Mutating an antibody Fv against a WbuC family cupin

A glutamate flanked by two more glutamates, all on one strand, marked the site on this target, a WbuC family cupin fold metalloprotein from Prevotella denticola. All structures and binding effects here were model predictions, and experiments might show otherwise.

Target: MNPCQSLLNVLESGTIVPIHRHTHTAETYILLRGKFRMFFYNDNKDIAEEEVLDVNEGNYGTHIPIGVWHSMEVRGTLLFSK

Starting Fv: VH: EVQLQQSGAELVKPGASVKLSCTASGFTYTSNYLHWVKQRPEQGLEWIGRIDMVILLAKYDPKFQGKATITADTSSNTAYLQLSSLTSEDTAVYYCARIFYINYWGQGTTLTVSS VL: DIVLTQSQKFMSTSVGDRVSVTCKASQNIRSALAWYQQKPGQSPKALIYSASTRASGVPDRFTGSGSGTDFTLTISNVQSEDLAEYFCQQNKNYPKTFGGGTKLEIK

Predicted structure:
Amino acid sequence: MNPCQSLLNVLESGTIVPIHRHTHTAETYILLRGKFRMFFYNDNKDIAEEEVLDVNEGNYGTHIPIGVWHSMEVRGTLLFSK
Amino acid sequence: EVQLQQSGAELVKPGASVKLSCTASGFTYTSNYLHWVKQRPEQGLEWIGRIDMVILLAKYDPKFQGKATITADTSSNTAYLQLSSLTSEDTAVYYCARIFYINYWGQGTTLTVSS
Amino acid sequence: DIVLTQSQKFMSTSVGDRVSVTCKASQNIRSALAWYQQKPGQSPKALIYSASTRASGVPDRFTGSGSGTDFTLTISNVQSEDLAEYFCQQNKNYPKTFGGGTKLEIK
Repeated sequence: MNPCQSLLNVLESGTIVPIHRHTHTAETYILLRGKFRMFFYNDNKDIAEEEVLDVNEGNYGTHIPIGVWHSMEVRGTLLFSK
Repeated sequence: EVQLQQSGAELVKPGASVKLSCTASGFTYTSNYLHWVKQRPEQGLEWIGRIDMVILLAKYDPKFQGKATITADTSSNTAYLQLSSLTSEDTAVYYCARIFYINYWGQGTTLTVSS
Repeated sequence: DIVLTQSQKFMSTSVGDRVSVTCKASQNIRSALAWYQQKPGQSPKALIYSASTRASGVPDRFTGSGSGTDFTLTISNVQSEDLAEYFCQQNKNYPKTFGGGTKLEIK
């Protein structure tokens, strides 16, 4: 395993990412344009909280800690890194 | 055990500013958001805003834009709520909270704005 | 803003009874609703998340139900220590709003 490797990834408008979690990595998301909705879940996969990013409102970034269940809907251009 | 410890009660004059603090400990596998909530007896609970304790980006209820500033210091795991141009309407109990499924609230800080 | 309406500001009950506190959202919030208990002189305490999931350490007599716009907190076998105000709170959209509260009195 290479612990120093970081990848910058892009998600475009219309992307739906299903419910998942990462047990060993955290993720940082930066919205370049448009809107983005993330869904946070409890361990029973029930929605507990939603985050809304909108570049025009200055809310353009969020961080997902290790182990947190989430899914997302992209209505813009989103960069992320692990 | 998760704990949120808030700073002590404040008595301040109208027109001044105040900075309240909230220090978090014991969190694992939880949302990075720390929220500030205002409580007055006849007005109930009002969400002021939240900060992402990693990204340090704050989001506010528009009603508190210009009144409240939320910041944080990641090295001490401490969030701050600064309230400016204080009036009697700012007299309240202020809570910090992690509003998620393992939800925790601080003990509250009483702010009294009096001439 | 999403408005949460708790139509009963005050409710009165007796030890051993069953009582239901309602919360209606002005728009669909899926399951992103929490219930809090605030006893006199204390900070709020989480009871329910995701509409129906009990927080750690909360007795089984507290149950949450509903989805979409209509939500209910049910307290079965009411105890004297359940004297409190009960608030709902939505976590779907900013600002994250609260219901006006329901004060439960024990006869």

Numbering ran sequentially along each chain. Antibody residues carry HC (heavy chain) or LC (light chain), and unprefixed residues are the target's. Each mutant was made from, and compared with, the template, meaning the best design so far.

Put simply, HC Y33K was predicted to bind about as before. The CDR-H1 tyrosine had lain against E49 and E51, hydrogen bonding to E51 and T62. Lysine kept the T62 bond and formed a salt bridge with E51, perhaps an even trade of packing for charge. The template stayed.

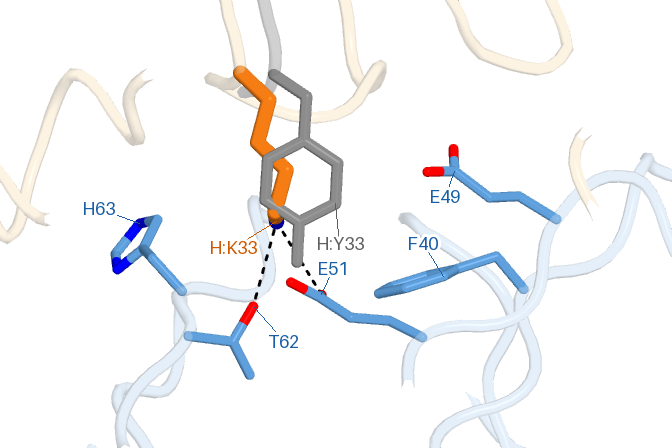
HC Y33K near E49, E51 and T62, with the old side chain gray, the new one orange and target residues blue. Dashes in these pictures mark polar contacts in a single prediction; the text goes by what most predictions agree on, which may be fewer bonds.

Bottom line on LC K96R: improved predicted binding. The CDR-L3 lysine had hydrogen bonded to the E50 backbone. Arginine kept that bond and added a salt bridge with E49, probably because its longer, branched tip could serve both partners. This became the template.

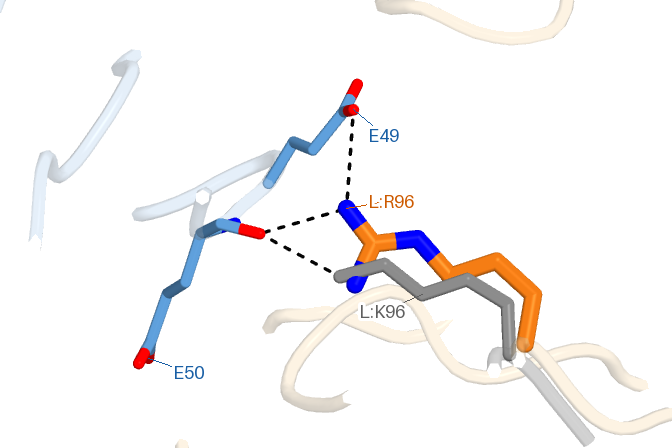
LC K96R with E49 and E50.

On a quick pass, HC Y29D seemed binding-neutral in the model. This CDR-H1 tyrosine had no stable contact in the template, and aspartate only grazed P65 and I66. It was not kept.

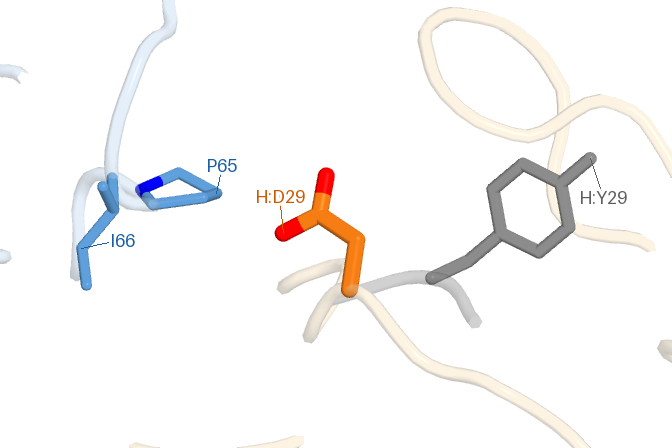
HC Y29D with P65 and I66.

Once HC T30N/I55V/F100M and LC S31F were introduced, the predicted interaction weakened sharply. HC T30 had skimmed P65, HC I55 had touched T62, HC F100 had rested on F40, E49 and V68, and LC S31 had hydrogen bonded to the I47 backbone. The mutant could not be placed reliably, so its contacts offered no explanation, and it was dropped.

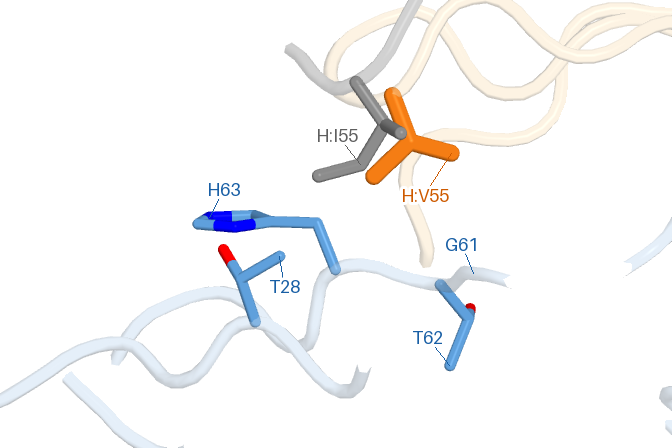
HC I55V with T28, G61, T62 and H63.

Put simply, HC F100N/Y101I with LC S50R/N93Y was predicted to bind far less tightly. The mutations replaced both CDR-H3 aromatics, along with the side chains that had hydrogen bonded to the I47 backbone (LC S50) and R37 (LC N93). Again no trustworthy pose emerged, leaving the cause unresolved and the template unchanged.

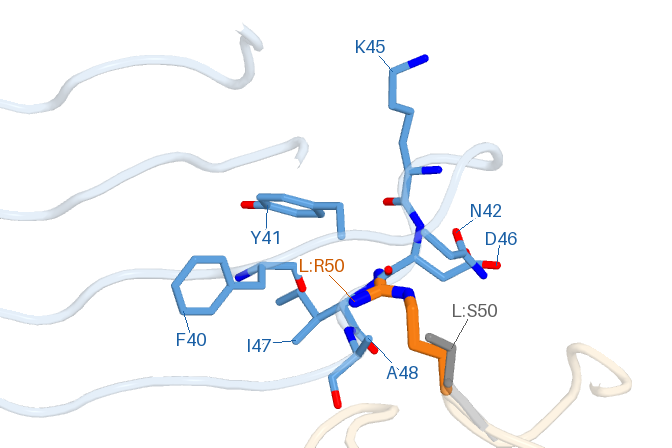
LC S50R, laid onto the template's pose, near N42, D46, I47 and A48.

Bottom line on HC Y101M with LC A32V/A55Y/N91L: better predicted binding. HC Y101 had only brushed A48 and V68, whereas the flexible methionine settled against Y41, N42 and A48. LC V32 pressed on I47, E49 and E50, where alanine had made only glancing contact. LC L91 preserved asparagine's E49 contact and backbone bond to E50, and LC position 55 stayed out of the interface. Fuller nonpolar packing may have outweighed lost hydrogen bonds to I47 and N42, though no mutation was isolated. All four entered the template.

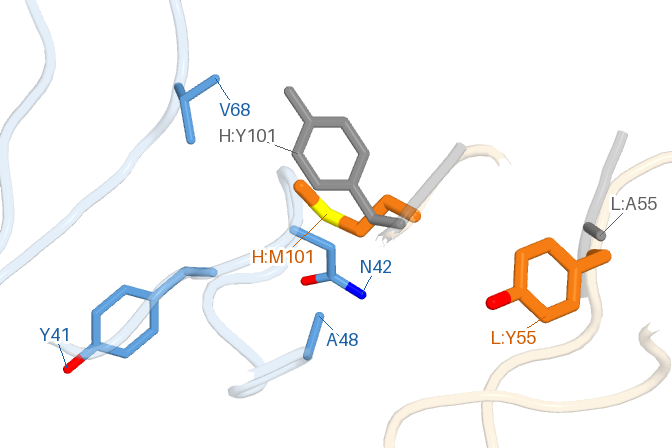
HC Y101M and LC A55Y with Y41, N42, A48 and V68.

A quick pass on HC D52Q/I55L suggested no change in predicted binding. In CDR-H2, glutamine gave up aspartate's hydrogen bond to the H63 backbone, while leucine covered G61 and T62 as isoleucine had. That bond appeared dispensable. Neither mutation was kept.

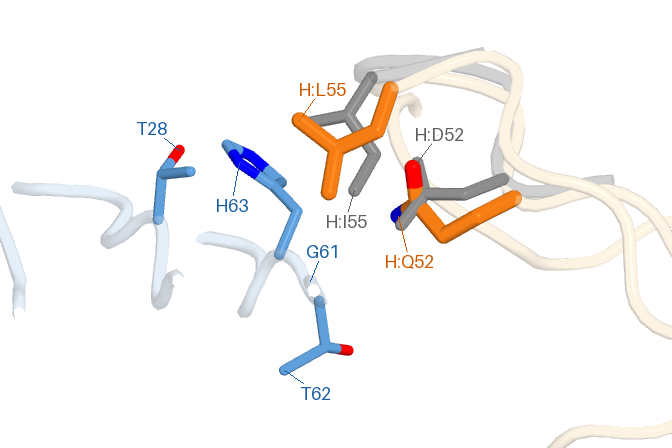
HC D52Q/I55L with T28, G61, T62 and H63.

Once HC Y33P was introduced, the modelled interaction persisted essentially unaltered. Proline lost the tyrosine's contacts with E49, E51 and T62, and the salt bridge from HC K59 to E57 also went. The contacts did not explain this tolerance. The template stayed.

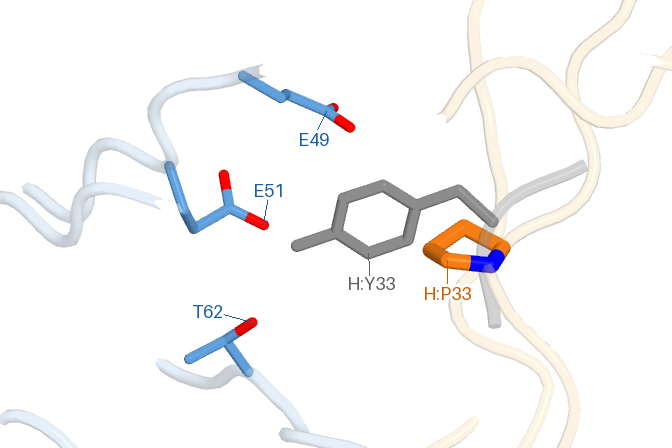
HC Y33P with E49, E51 and T62.

Put simply, HC Y33K/D52L was predicted to make the Fv stick more tightly. Lysine replaced the tyrosine's contacts with salt bridges to both E49 and E51. Leucine exchanged aspartate's bond to the H63 backbone for packing against T62 and H63, also removing a negative charge near an acidic surface. Since HC Y33K alone had been neutral on an earlier template, the gain may have needed the leucine or the pairing. Both were carried forward.

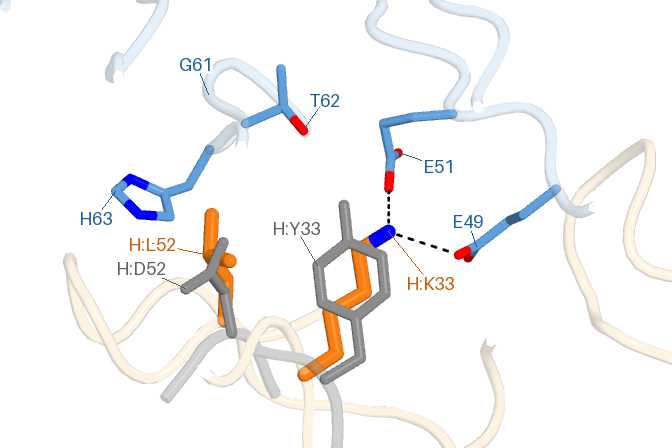
HC Y33K/D52L with E49, E51, G61, T62 and H63.

Bottom line on HC Y29D with LC R30K: predicted binding unaffected. Aspartate reached P65, where tyrosine had lacked a lasting contact. In CDR-L1, lysine kept arginine's salt bridge with E50 and no longer sat close to the positive R37. Either basic residue apparently sufficed, and the template stayed.

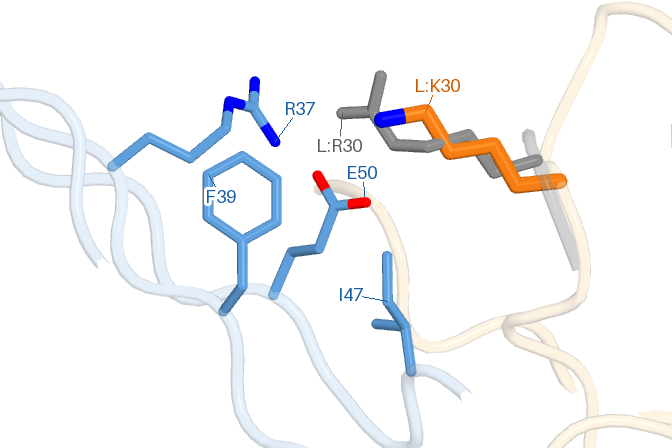
LC R30K with R37, F39, I47 and E50.

On a quick pass, HC N32Y/L57I/F100S with LC Y49I seemed to hurt predicted binding. HC L57 had spanned N59, Y60 and G61, but isoleucine reached only Y60. HC S100 hydrogen bonded to E49 while giving up F40 and V68. Framework residue LC I49 kept A48 but lost N42, and HC Y32 lost asparagine's faint touch on H63 and P65. Thinner packing overall was the likely cost, and the mutant was dropped.

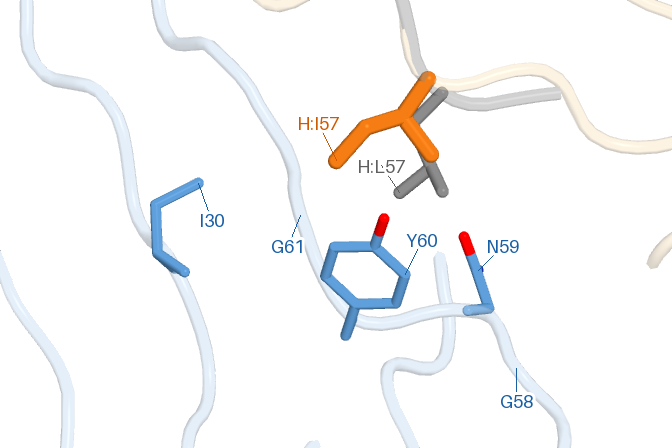
HC L57I with N59, Y60 and G61.

Once HC L57Q and LC R96D were introduced, the predicted interaction weakened. Glutamine stayed against Y60 and swapped leucine's other packing for hydrogen bonds to N59 and the G61 backbone. Aspartate lost arginine's bonds to E49 and E50 and put a negative charge beside E49. Repulsion was a plausible cause, though the glutamine could have contributed. Neither was kept.

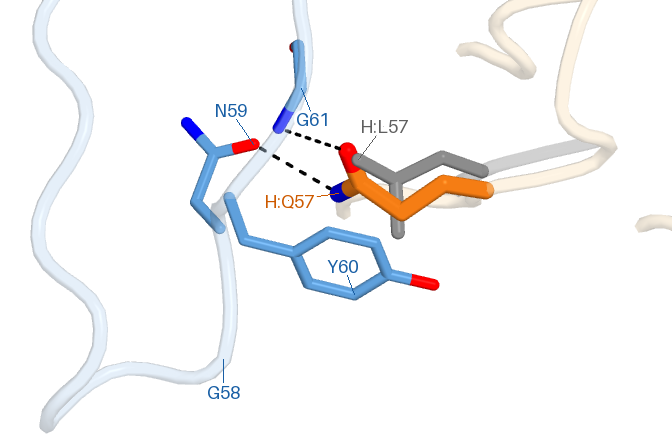
HC L57Q with G58, N59, Y60 and G61.

Put simply, HC F100W with LC Y49F left predicted binding about the same. Tryptophan held F40 and V68, lost E49, and took up Y41 and A48 as HC M101 withdrew from them, so the packing seemed merely redistributed. LC F49 met N42 and A48 just as tyrosine had. The template stayed.

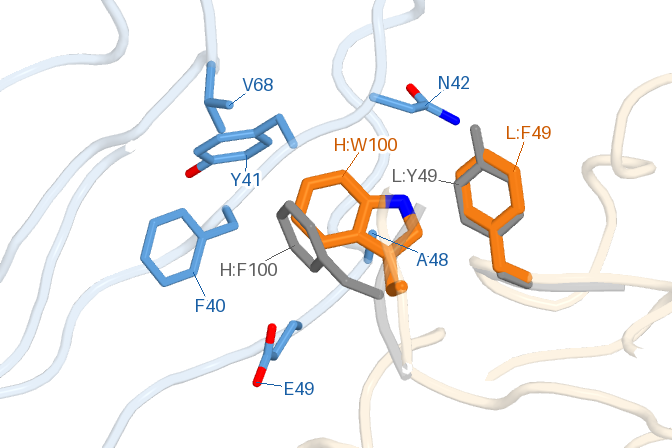
HC F100W and LC Y49F with F40, Y41, N42, A48, E49 and V68.

Bottom line on HC L57F: poorer predicted binding. Phenylalanine contacted N59, Y60 and G61 as leucine had, but HC R50 lost its hydrogen bond to N59 and HC I55 shifted from G61 to T62. The ring may have fitted this spot less well and disturbed its neighbours. Leucine was retained.

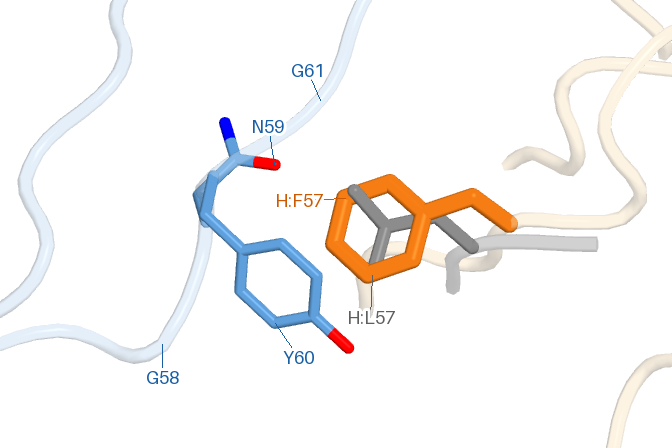
HC L57F with G58, N59, Y60 and G61.

A quick pass on HC I55L/I99L came out neutral for predicted binding. HC L55 added T28 and I30 to the existing G61 contact, while HC L99 lost a marginal contact with E49. The wider reach brought no evident benefit, and neither was kept.

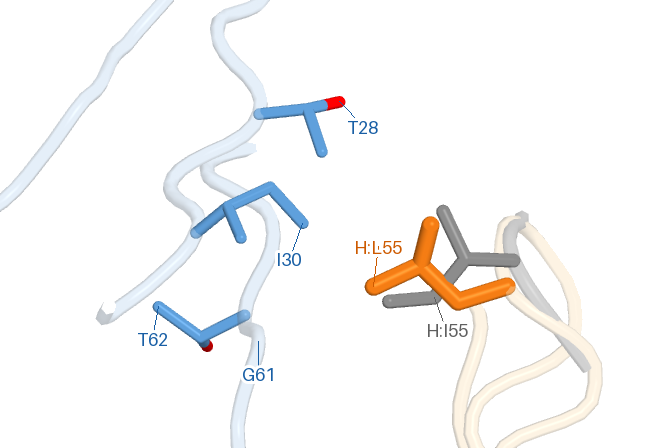
HC I55L with T28, I30, G61 and T62.

Once HC V54H/K59T and LC R30K/K92D were introduced, the modelled interaction weakened greatly. HC H54 still met H63, HC T59 added a hydrogen bond to its N59 contact, and LC K30 still paired with E50. LC D92 kept the backbone bond to R37 but placed an acid beside E50, where lysine had packed, and LC N93 lost its bond to R37. Charge repulsion was a reasonable but unisolated suspect. The mutant was dropped.

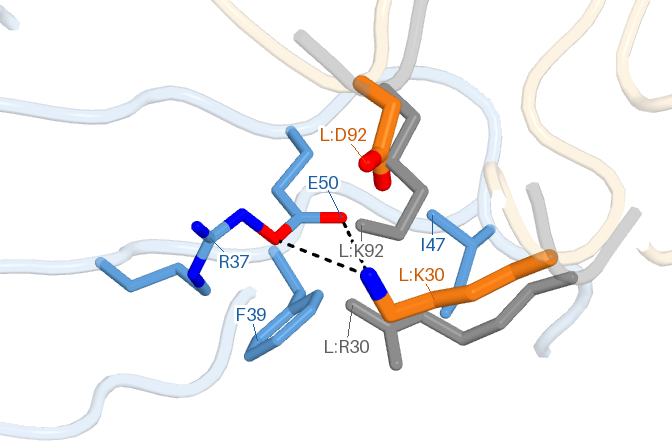
LC R30K/K92D with R37, F39, I47 and E50.

Put simply, HC I55R/L57I with LC T53V/Y94R was predicted to bind much less tightly. HC R55 moved from G61 to T28, and HC I57 again reached only Y60. LC V53 lacked the hydroxyl that had bonded to N42. LC R94 hardly reached E51, which tyrosine had both covered and hydrogen bonded, so added positive charge apparently could not replace fitted contacts. The template stayed.

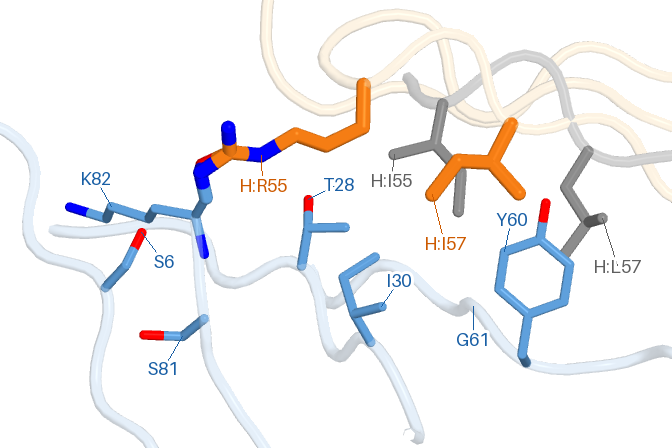
HC I55R/L57I with T28, I30, Y60 and G61.

The best design overall carried HC Y33K/D52L/Y101M and LC A32V/A55Y/N91L/K96R. It was predicted to bind far better than the starting Fv, with moderate confidence in the modelled interface.

Final Fv: VH: EVQLQQSGAELVKPGASVKLSCTASGFTYTSNKLHWVKQRPEQGLEWIGRILMVILLAKYDPKFQGKATITADTSSNTAYLQLSSLTSEDTAVYYCARIFMINYWGQGTTLTVSS VL: DIVLTQSQKFMSTSVGDRVSVTCKASQNIRSVLAWYQQKPGQSPKALIYSASTRYSGVPDRFTGSGSGTDFTLTISNVQSEDLAEYFCQQLKNYPRTFGGGTKLEIK

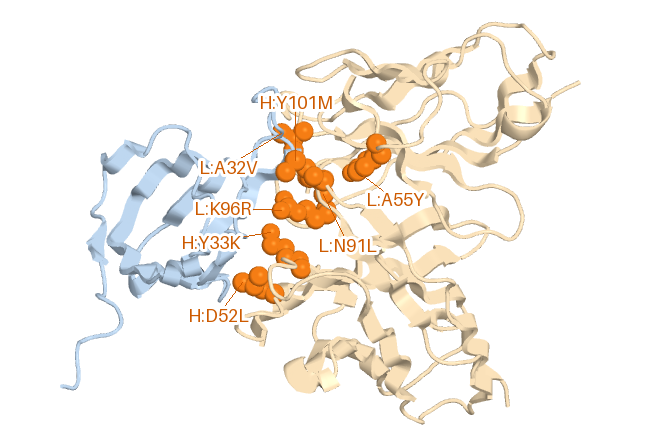
The final complex, with the target pale blue, the Fv pale orange and side chains differing from the start as orange spheres.

The predictions favored well-placed basic side chains around the acidic strand: LC R96 at E49, HC K33 at E49 and E51, HC R50 at E51, and arginine or lysine at LC position 30 for E50. Only LC K96R improved predicted binding as a lone mutation. The best design also held the E50 backbone through LC L91 and LC R96, and kept hydrogen bonds from LC Y94 to E51, LC N93 to R37 and LC T53 to N42.

Around that core, the predictions favored nonpolar packing: an aromatic at HC position 100 against F40 and V68, HC L57 across N59 to G61, and, as parts of combined gains, HC L52, HC M101 and LC V32. They disfavored phenylalanine at HC position 57. Less certainly, because these mutations came in groups, they argued against acids at LC positions 92 and 96, other replacements of HC L57, and losing the ring of HC F100 or LC Y94.